# Shaping a minibinder against LptE, change by change

The target is LptE, a lipopolysaccharide-assembly lipoprotein from Gammaproteobacteria.

Target sequence: MNHVTRYGKCELSVKRVHRNLFLWGLLFSLLTACGFQFRGHCVFSLPIQTLSLESKQPDNSFSKALKQALEAAGVHVSSNTTAPVRLQILSQQFTRTMTSLGNAGQTTTYLLTYAISFQVIDCHHHVLLAPQPIQATRTFSMTSNQLLGDLNTENDLSDRMQQDVIQQLLIRLASKKLHQQLRYSTCSP

Starting minibinder, 67 residues: SEEEAILRDITIIIEAIQKSDLSYEVKKDILRQIIEIAERMGGEEAEELYNIARVLLALAEYFERNQ

A model of the two together, with the target as the first chain:
Amino acid sequence: MNHVTRYGKCELSVKRVHRNLFLWGLLFSLLTACGFQFRGHCVFSLPIQTLSLESKQPDNSFSKALKQALEAAGVHVSSNTTAPVRLQILSQQFTRTMTSLGNAGQTTTYLLTYAISFQVIDCHHHVLLAPQPIQATRTFSMTSNQLLGDLNTENDLSDRMQQDVIQQLLIRLASKKLHQQLRYSTCSP
Amino acid sequence: SEEEAILRDITIIIEAIQKSDLSYEVKKDILRQIIEIAERMGGEEAEELYNIARVLLALAEYFERNQ
């Protein structure tokens, strides 16, 4: 059984029986009790505060975009291999497979696939998430008389496919499975 | 139970919007509603969906800025 604590729930139960008198008294007590009060909203935290991002191609566009996305989601990306969580990108591939051939001057259709494989380990090399794939696919059409426009469309699709893979990866990092595995890790943050 | 059905529907919606070509504005609006619903329900499964929706909202804002 994981924690039953509710993140972000800020609520007082109010009895209806003596609402006027108790509400005035309760309000005064809250205002004067300690000077420290509720922040007015609930704060949730991701299960991972800091991780090391490891890739064979750390300077490619995917690795840079993934680092920035992790930081936007509140995760500090360290280059230190002693980090309590190590995200390893095991492979990444972009492929373009023709699915139909148009006659001369007609449309040719391609299936675009962006695929990665990743795992998550702790500082002692214990596997927290086993190697698993993520992929995004799109169809893309090309005509000989609109080549420049078609290339711009392919670039836009490629960027969106990269974003899709990054989103799926971060969902895996926010998963209950990883959170449960982190509870048993002996690594200090 | 009704709560389990709602959480399953939220999971399906999250998966659907990830695969969609909806604008970031629409995706963000849907994610904000999911966050509010998950926050009210409480519990372990709702907490997970809340965290996922919060992450996806942050990503949508980030990607929108960097188009």
């Amino acid at each position: 059984m994981n924690h039953v604590t509710r993140y972000g729930k800020c609520e007082l139960s109010v009895k209806r029986v003596h609402r006027n008198l108790f509400l005035w008294g309760l309000l005064f007590s809250l205002l004067t009790a300690c000077g420290f009060q509720f922040r007015g909203h609930c704060v949730f935290s991701l299960p991972i505060q800091t991780l090391s991002l490891e890739s064979k191609q750390p300077d490619n566009s995917f690795s840079k975009a993934l680092k920035q996305a992790l930081e936007a989601a509140g995760v500090h990306v360290s280059s230190n291999t002693t980090a309590p969580v190590r995200l390893q990108i095991l492979s990444q591939q972009f492929t373009r497979t023709m699915t139909s051939l148009g006659n001369a001057g007609q449309t040719t259709t391609y299936l675009l696939t962006y695929a990665i494989s990743f795992q998550v380990i702790d500082c002692h090399h214990h596997v927290l998430l086993a190697p698993q794939p993520i992929q995004a696919t799109r169809t893309f059409s090309m005509t000989s008389n609109q080549l420049l426009g078609d290339l711009n469309t392919e670039n836009d699709l490629s960027d969106r496919m990269q974003q899709d893979v990054i989103q799926q990866l971060l969902i895996r990092l926010a998963s209950k499975k990883l959170h449960q595995q982190l509870r048993y890790s002996t690594c200090s943050p | 139970s009704e709560e389990e059905a709602i959480l399953r529907d939220i999971t399906i919606i999250i998966e659907a919007i990830q695969k969609s070509d909806l604008s970031y504005e629409v995706k963000k609006d849907i994610l904000r509603q999911i966050i509010e619903i998950a926050e009210r329900m409480g519990g372990e499964e709702a907490e997970e969906l809340y965290n996922i929706a919060r992450v996806l909202l942050a990503l949508a804002e980030y990607f929108e800025r960097n188009q």

The site is mostly helical. The binder's third helix lays Ile52, Val55, Leu56 and Leu59 across a hydrophobic patch formed by the target's Leu46, Ala69, Leu170 and Ile171. Around it sit polar target residues, including Gln68, Gln163, Gln167 and Lys176.

Every structure and binding effect described here is a computed prediction rather than a measurement. Each trial modifies the best design so far, the incumbent, and is judged against it.

## Trial 1: E45D

Shortening the binder's Glu45 with E45D is predicted to be helpful. The glutamate, in the third helix, has no stable partner on the target, whereas the aspartate forms a salt bridge with target Lys176 as the binder repositions. The shorter side chain may place the same charge more suitably. This design becomes the incumbent.

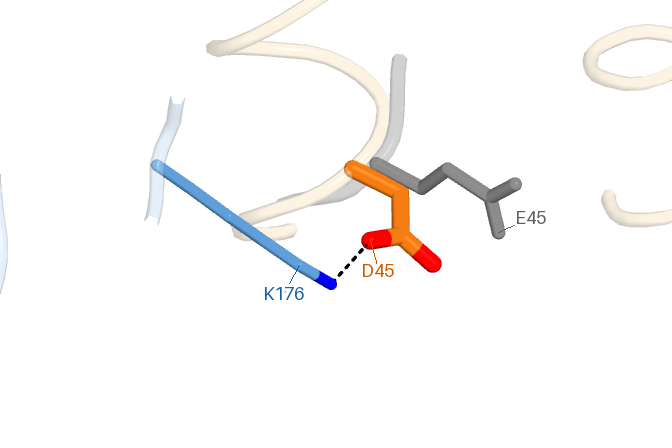
E45D beside target Lys176, with the old side chain gray, the new one orange and the target blue. The close-ups each come from a single predicted structure, whose polar contacts are dashed; the description keeps to bonds found in a majority of the models.

## Trial 2: Y62F and F63Y

Y62F and F63Y swap neighboring aromatics in the third helix, and the prediction is that this is helpful. Binder position 62 gives up its hydrogen bond to target Gln68 and its contact with Ala69, but still rests against Gln68 and Ala72. Position 63 lies against target Gln163 with either ring. These contacts do not explain the gain, and neither change is tested alone. Both carry forward.

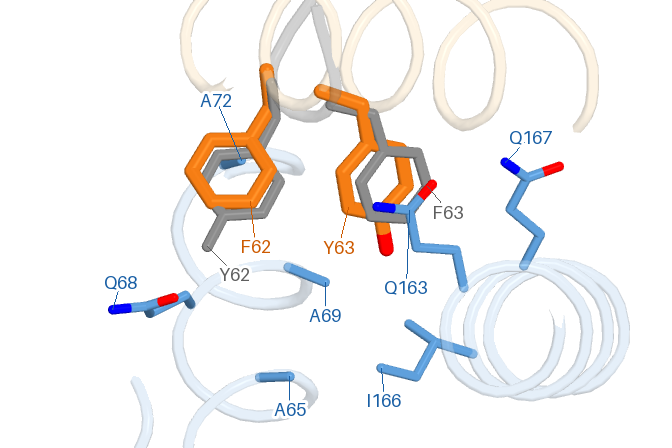
Y62F and F63Y, with target residues including Gln68, Ala72 and Gln163.

## Trial 3: E48Y and R54S

Together, E48Y and R54S in the third helix are predicted to be very harmful. The binder's Glu48 sits against target Ser175 and Lys176 and hydrogen-bonds to the Lys176 backbone. Tyrosine contacts Lys176 and His179 but loses that bond. Binder Ser54 settles against target Ser45, which the arginine only grazes. Losing the backbone bond is a plausible cost, though the two changes cannot be separated.

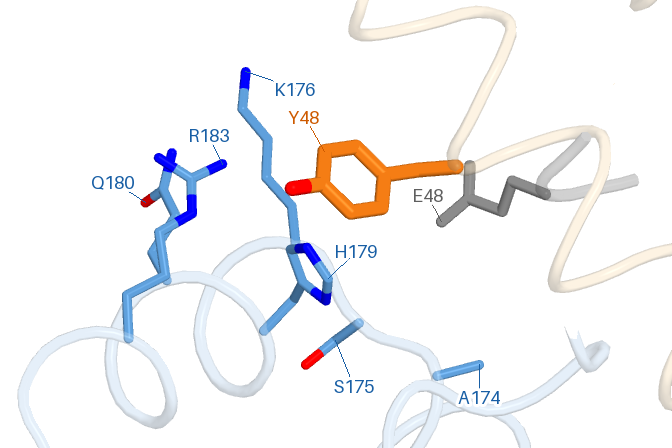
E48Y near target Ser175, Lys176 and His179.

## Trial 4: A38L

A38L, in the second helix, comes out as harmful in the prediction. Neither side chain has a lasting contact with the target, yet the binder's Glu44 loses a hydrogen bond to target Gln180. The effect is presumably indirect, and the incumbent stays.

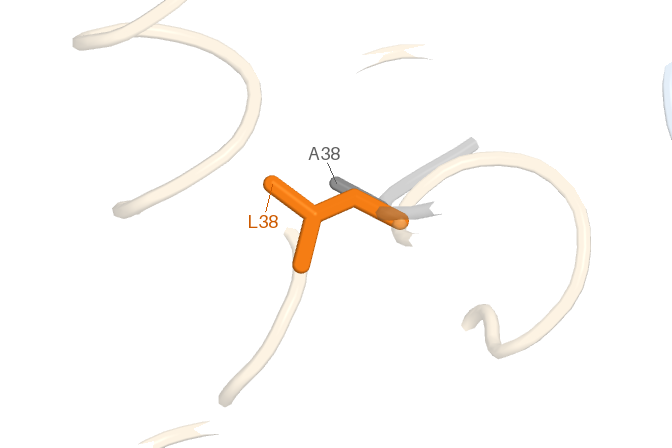
A38L, with no target residue near enough to draw.

## Trial 5: L31Y, A38L and F62Y

Combining L31Y and A38L in the second helix with F62Y in the third is predicted to be helpful. The binder's Tyr31 just reaches target Gln167, where leucine has no regular contact. Leu38 remains off the interface, and Tyr62 recovers its hydrogen bond to target Gln68.

The binder also resettles. Its Gln18 now hydrogen-bonds to target Asp164 and leans on Gln167, and its Asp21 forms a salt bridge with target Arg138. In exchange, binder Glu44 and Asp45 lose their links to target Gln180 and Lys176. The new contacts may outweigh the old, but no single change can take the credit. All three enter the incumbent, including A38L, which is unfavorable alone.

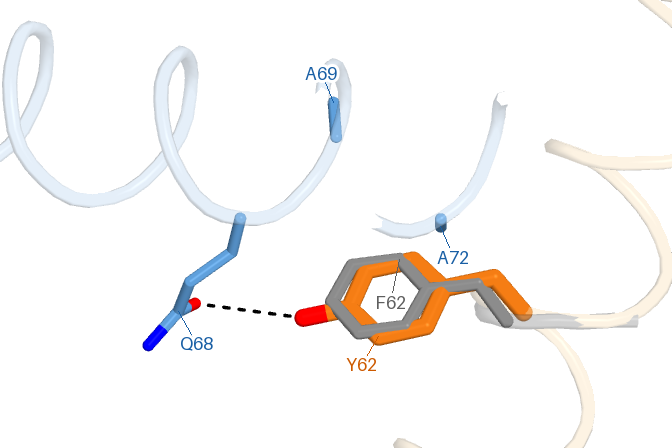
F62Y beside target Gln68, Ala69 and Ala72.

## Trial 6: S20D, D21E and E44D

S20D and D21E in the first loop, with E44D in the third helix, are predicted to be strongly harmful. Binder Glu21 pairs with both Arg138 and Arg160 of the target, but Asp20 loses serine's faint contact with them. Position 44 still only brushes target Lys176. As the binder moves, its Gln18 leaves target Asp164 and Gln167, and its Tyr24 stops packing against Gln163. An extra salt bridge apparently cannot repay those losses.

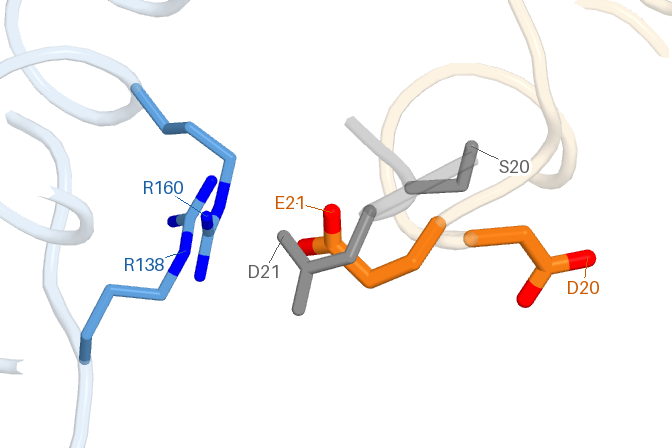
D21E and S20D near target Arg138 and Arg160.

## Trial 7: K19R and K27L

The predicted effect of K19R in the first helix and K27L in the second is very harmful. Leucine removes a positive charge from beside target Arg160, which should ease repulsion, while Arg19 loses lysine's light contacts with target Arg138, Asp164 and Gln168. In the shifted complex, binder Tyr24 trades its hydrogen bond to target Gln167 for one to Arg160, and binder Gln18 loses its hold on Asp164 and Gln167. That disruption may outweigh any electrostatic relief.

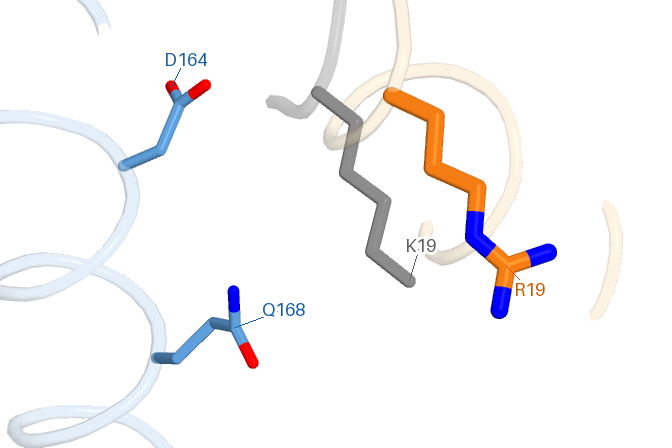
K19R near target Asp164 and Gln168.

## Trial 8: D21N

On its own, the loop change D21N is predicted to be harmful. Asparagine is about the size of aspartate but neutral, and the salt bridge to target Arg138 disappears. The binder shifts, and its Gln18 no longer rests on target Gln167. This suggests that the charge at position 21 matters.

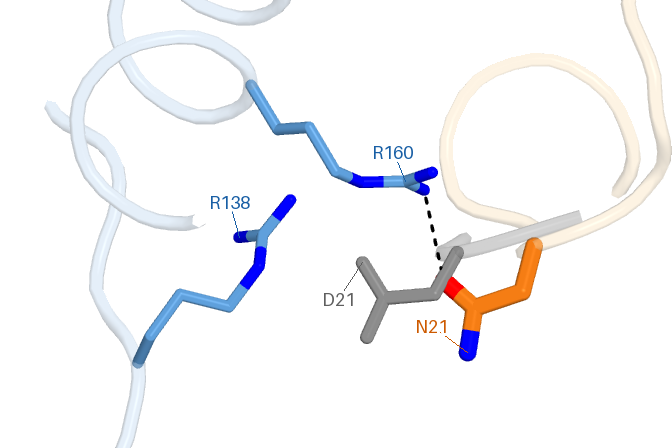
D21N near target Arg138 and Arg160.

## Trial 9: E48D and L56A

Trimming two third-helix side chains with E48D and L56A is predicted to be severely harmful. The variant cannot be placed reliably on the target, so its contacts are unknown. In the incumbent, Glu48 reaches the backbone of target Lys176, and Leu56 covers target Gln167 and Ile171. Aspartate may fall short and alanine may leave a cavity, but their shares of the loss are unresolved.

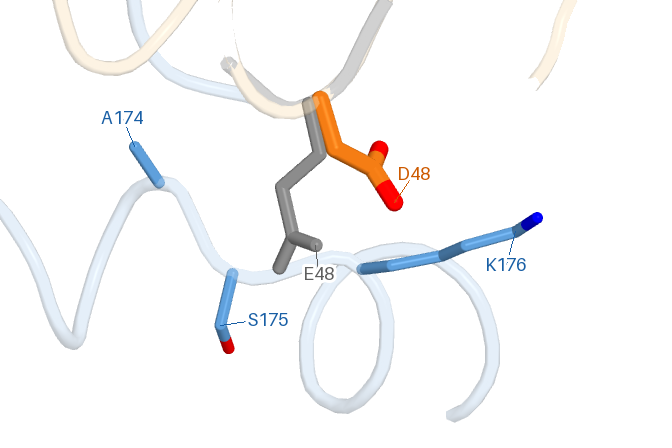
E48D near target Ala174, Ser175 and Lys176, with the variant laid onto the earlier design's pose.

## Trial 10: T11S, Y31L and I34L

T11S, Y31L and I34L, spread over the first two helices, are harmful by prediction. Binder positions 11 and 34 have no stable target contact before or after, and position 31 loses its slight touch on target Gln167.

Much of the exchange in trial 5 reverses. Binder Glu44 and Asp45 regain target Gln180 and Lys176, while binder Gln18 and Asp21 lose Asp164 and Arg138. Tyr31 may therefore influence how the binder sits, although neither trial isolates it.

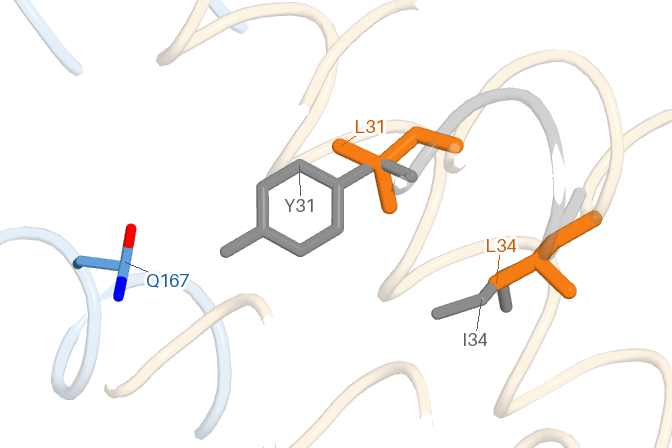
Y31L and I34L, with target Gln167.

## Trial 11: L22K

In the first loop, L22K is predicted to be harmless, with essentially no effect either way. The binder's Leu22 hydrogen-bonds through its backbone to target Arg160, whereas lysine only skims that residue. The bond seems dispensable here, but with nothing gained, the incumbent keeps leucine.

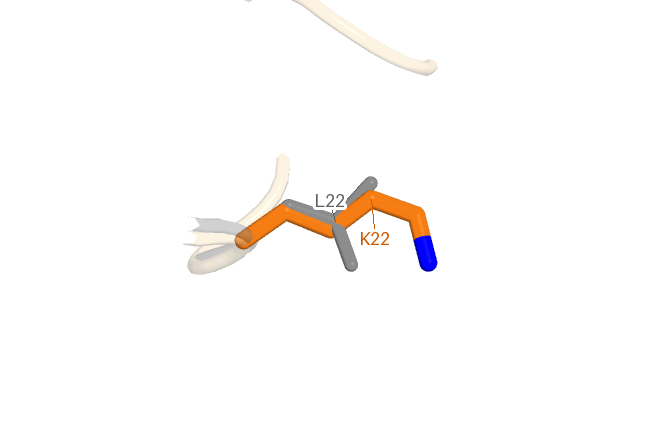
L22K, with the old binder laid onto the new pose and no target residue near enough to draw.

## Trial 12: Y24H

Y24H puts a smaller ring in the second helix and is predicted to be very harmful. The binder's Tyr24 lies against target Gln163 and hydrogen-bonds to both Gln163 and Gln167, while histidine hardly reaches Gln163. The binder moves, and its Gln18 and Asp21 lose their bonds to target Asp164 and Arg138. Tyrosine's length and hydroxyl probably help hold this whole polar network in place.

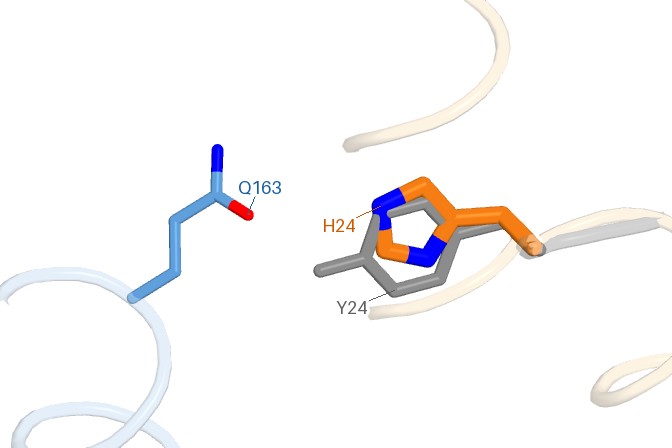
Y24H near target Gln163, with the old binder laid onto the new pose.

## Trial 13: E39R, R54K and L59I

Making E39R in the second helix alongside R54K and L59I in the third has a strongly harmful predicted effect. Binder Ile59 keeps leucine's target partners, Ala69, Gln167 and Leu170, while Lys54 loses arginine's glancing contacts with the target loop around Ser45. The binder shifts, with its Arg39 grazing target Phe38 and its Glu36 meeting target Leu30. These contacts do not readily explain so large a loss.

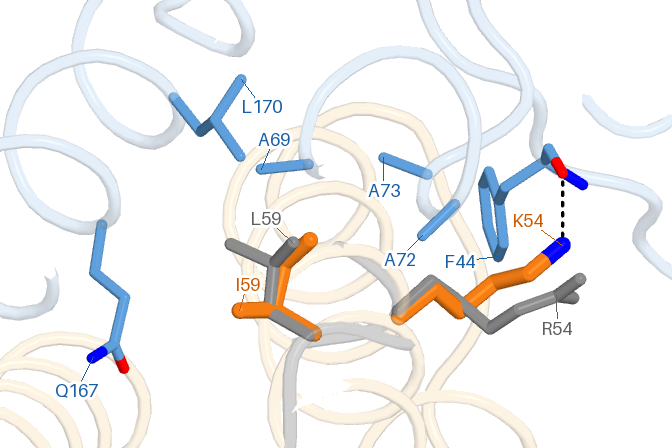
L59I and R54K with target residues including Phe44, Ala69, Gln167 and Leu170, the old binder laid onto the new pose.

## Trial 14: Y24K and E44K

Introducing two lysines through Y24K and E44K is predicted to be highly harmful. Neither holds a target contact, so tyrosine's bonds to target Gln163 and Gln167 vanish, along with glutamate's faint touch on Lys176. Binder Gln18 and Asp21 again lose their partners. The resemblance to trial 12 points to Tyr24, though E44K may contribute.

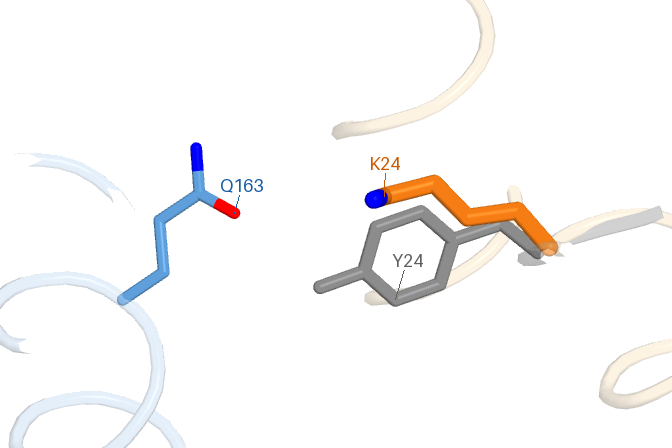
Y24K near target Gln163, with the old binder laid onto the new pose.

## Trial 15: G42A, N51E and R54Q

G42A in the second loop, with N51E and R54Q in the third helix, is predicted to be very harmful. Binder Ala42 now brushes target Arg39, Glu51 exchanges light contacts with target Phe44 and Ser45 for a hydrogen bond to His179, and Gln54 loses touch with the target loop. Binder Asp45 regains target Lys176 as the complex shifts. The cause is unclear, though losing a flexible glycine or Arg54 could matter.

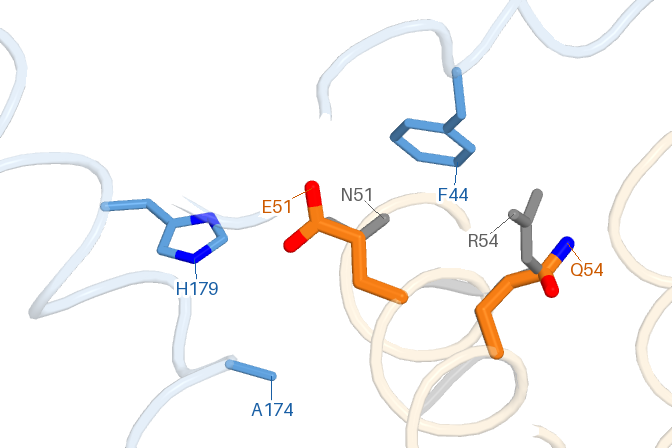
N51E and R54Q near target Phe44, Ala174 and His179, with the old binder laid onto the new pose.

## Trial 16: A58P

Within the third helix, A58P is predicted to be harmful. Alanine lightly touches target Ala72 and Ala73, and proline sits more firmly on Ala73. However, binder Leu56 and Gln18 come away from target Gln167, and Gln18 loses its bond to Asp164. Proline lacks the backbone hydrogen that a helix relies on, so distortion is a likely cause.

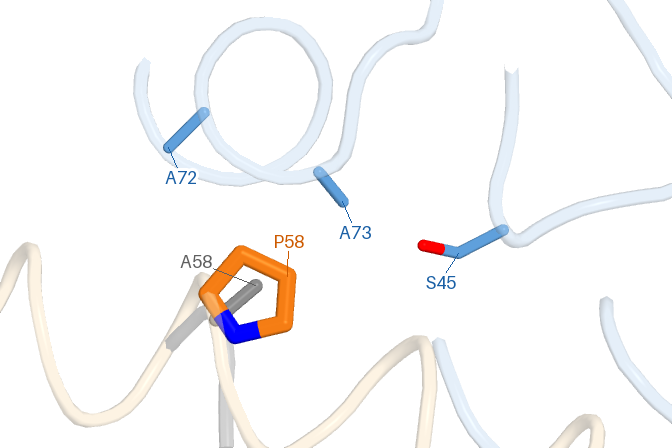
A58P near target Ser45, Ala72 and Ala73.

## The resulting design

The design from trial 5 is the best overall, and is predicted to be far better than the start. It carries L31Y, A38L, E45D and F63Y, with position 62 back at tyrosine.

Final sequence: SEEEAILRDITIIIEAIQKSDLSYEVKKDIYRQIIEILERMGGEDAEELYNIARVLLALAEYYERNQ

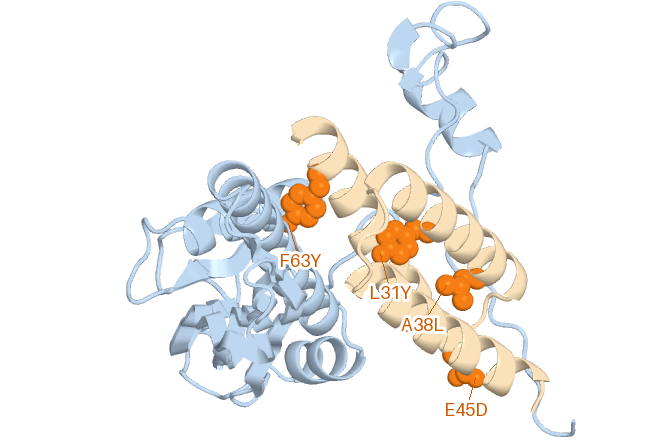
The final complex, with the target pale blue, the binder pale orange and side chains that differ from the start as orange spheres.

## What LptE wants from a binder

The predictions favor a helix with a hydrophobic face, here Ile52, Val55, Leu56 and Leu59, covering the target patch around Leu170 and Ile171. At one end, binder Glu48 reaches the backbone of target Lys176. At the other, aromatic rings at 62 and 63 lie against target Gln68, Ala72 and Gln163.

Beside that helix, they favor a polar network: tyrosine at binder position 24 for target Gln163 and Gln167, aspartate at 21 for Arg138, and glutamine at 18 for Asp164. Single changes support the first two, while the case for Gln18 rests on its contacts.

They disfavor replacing Tyr24, neutralizing Asp21, shortening Glu48 and Leu56 together, and putting proline in the interface helix. An added salt bridge or hydrogen bond is best judged by whether the existing network survives it.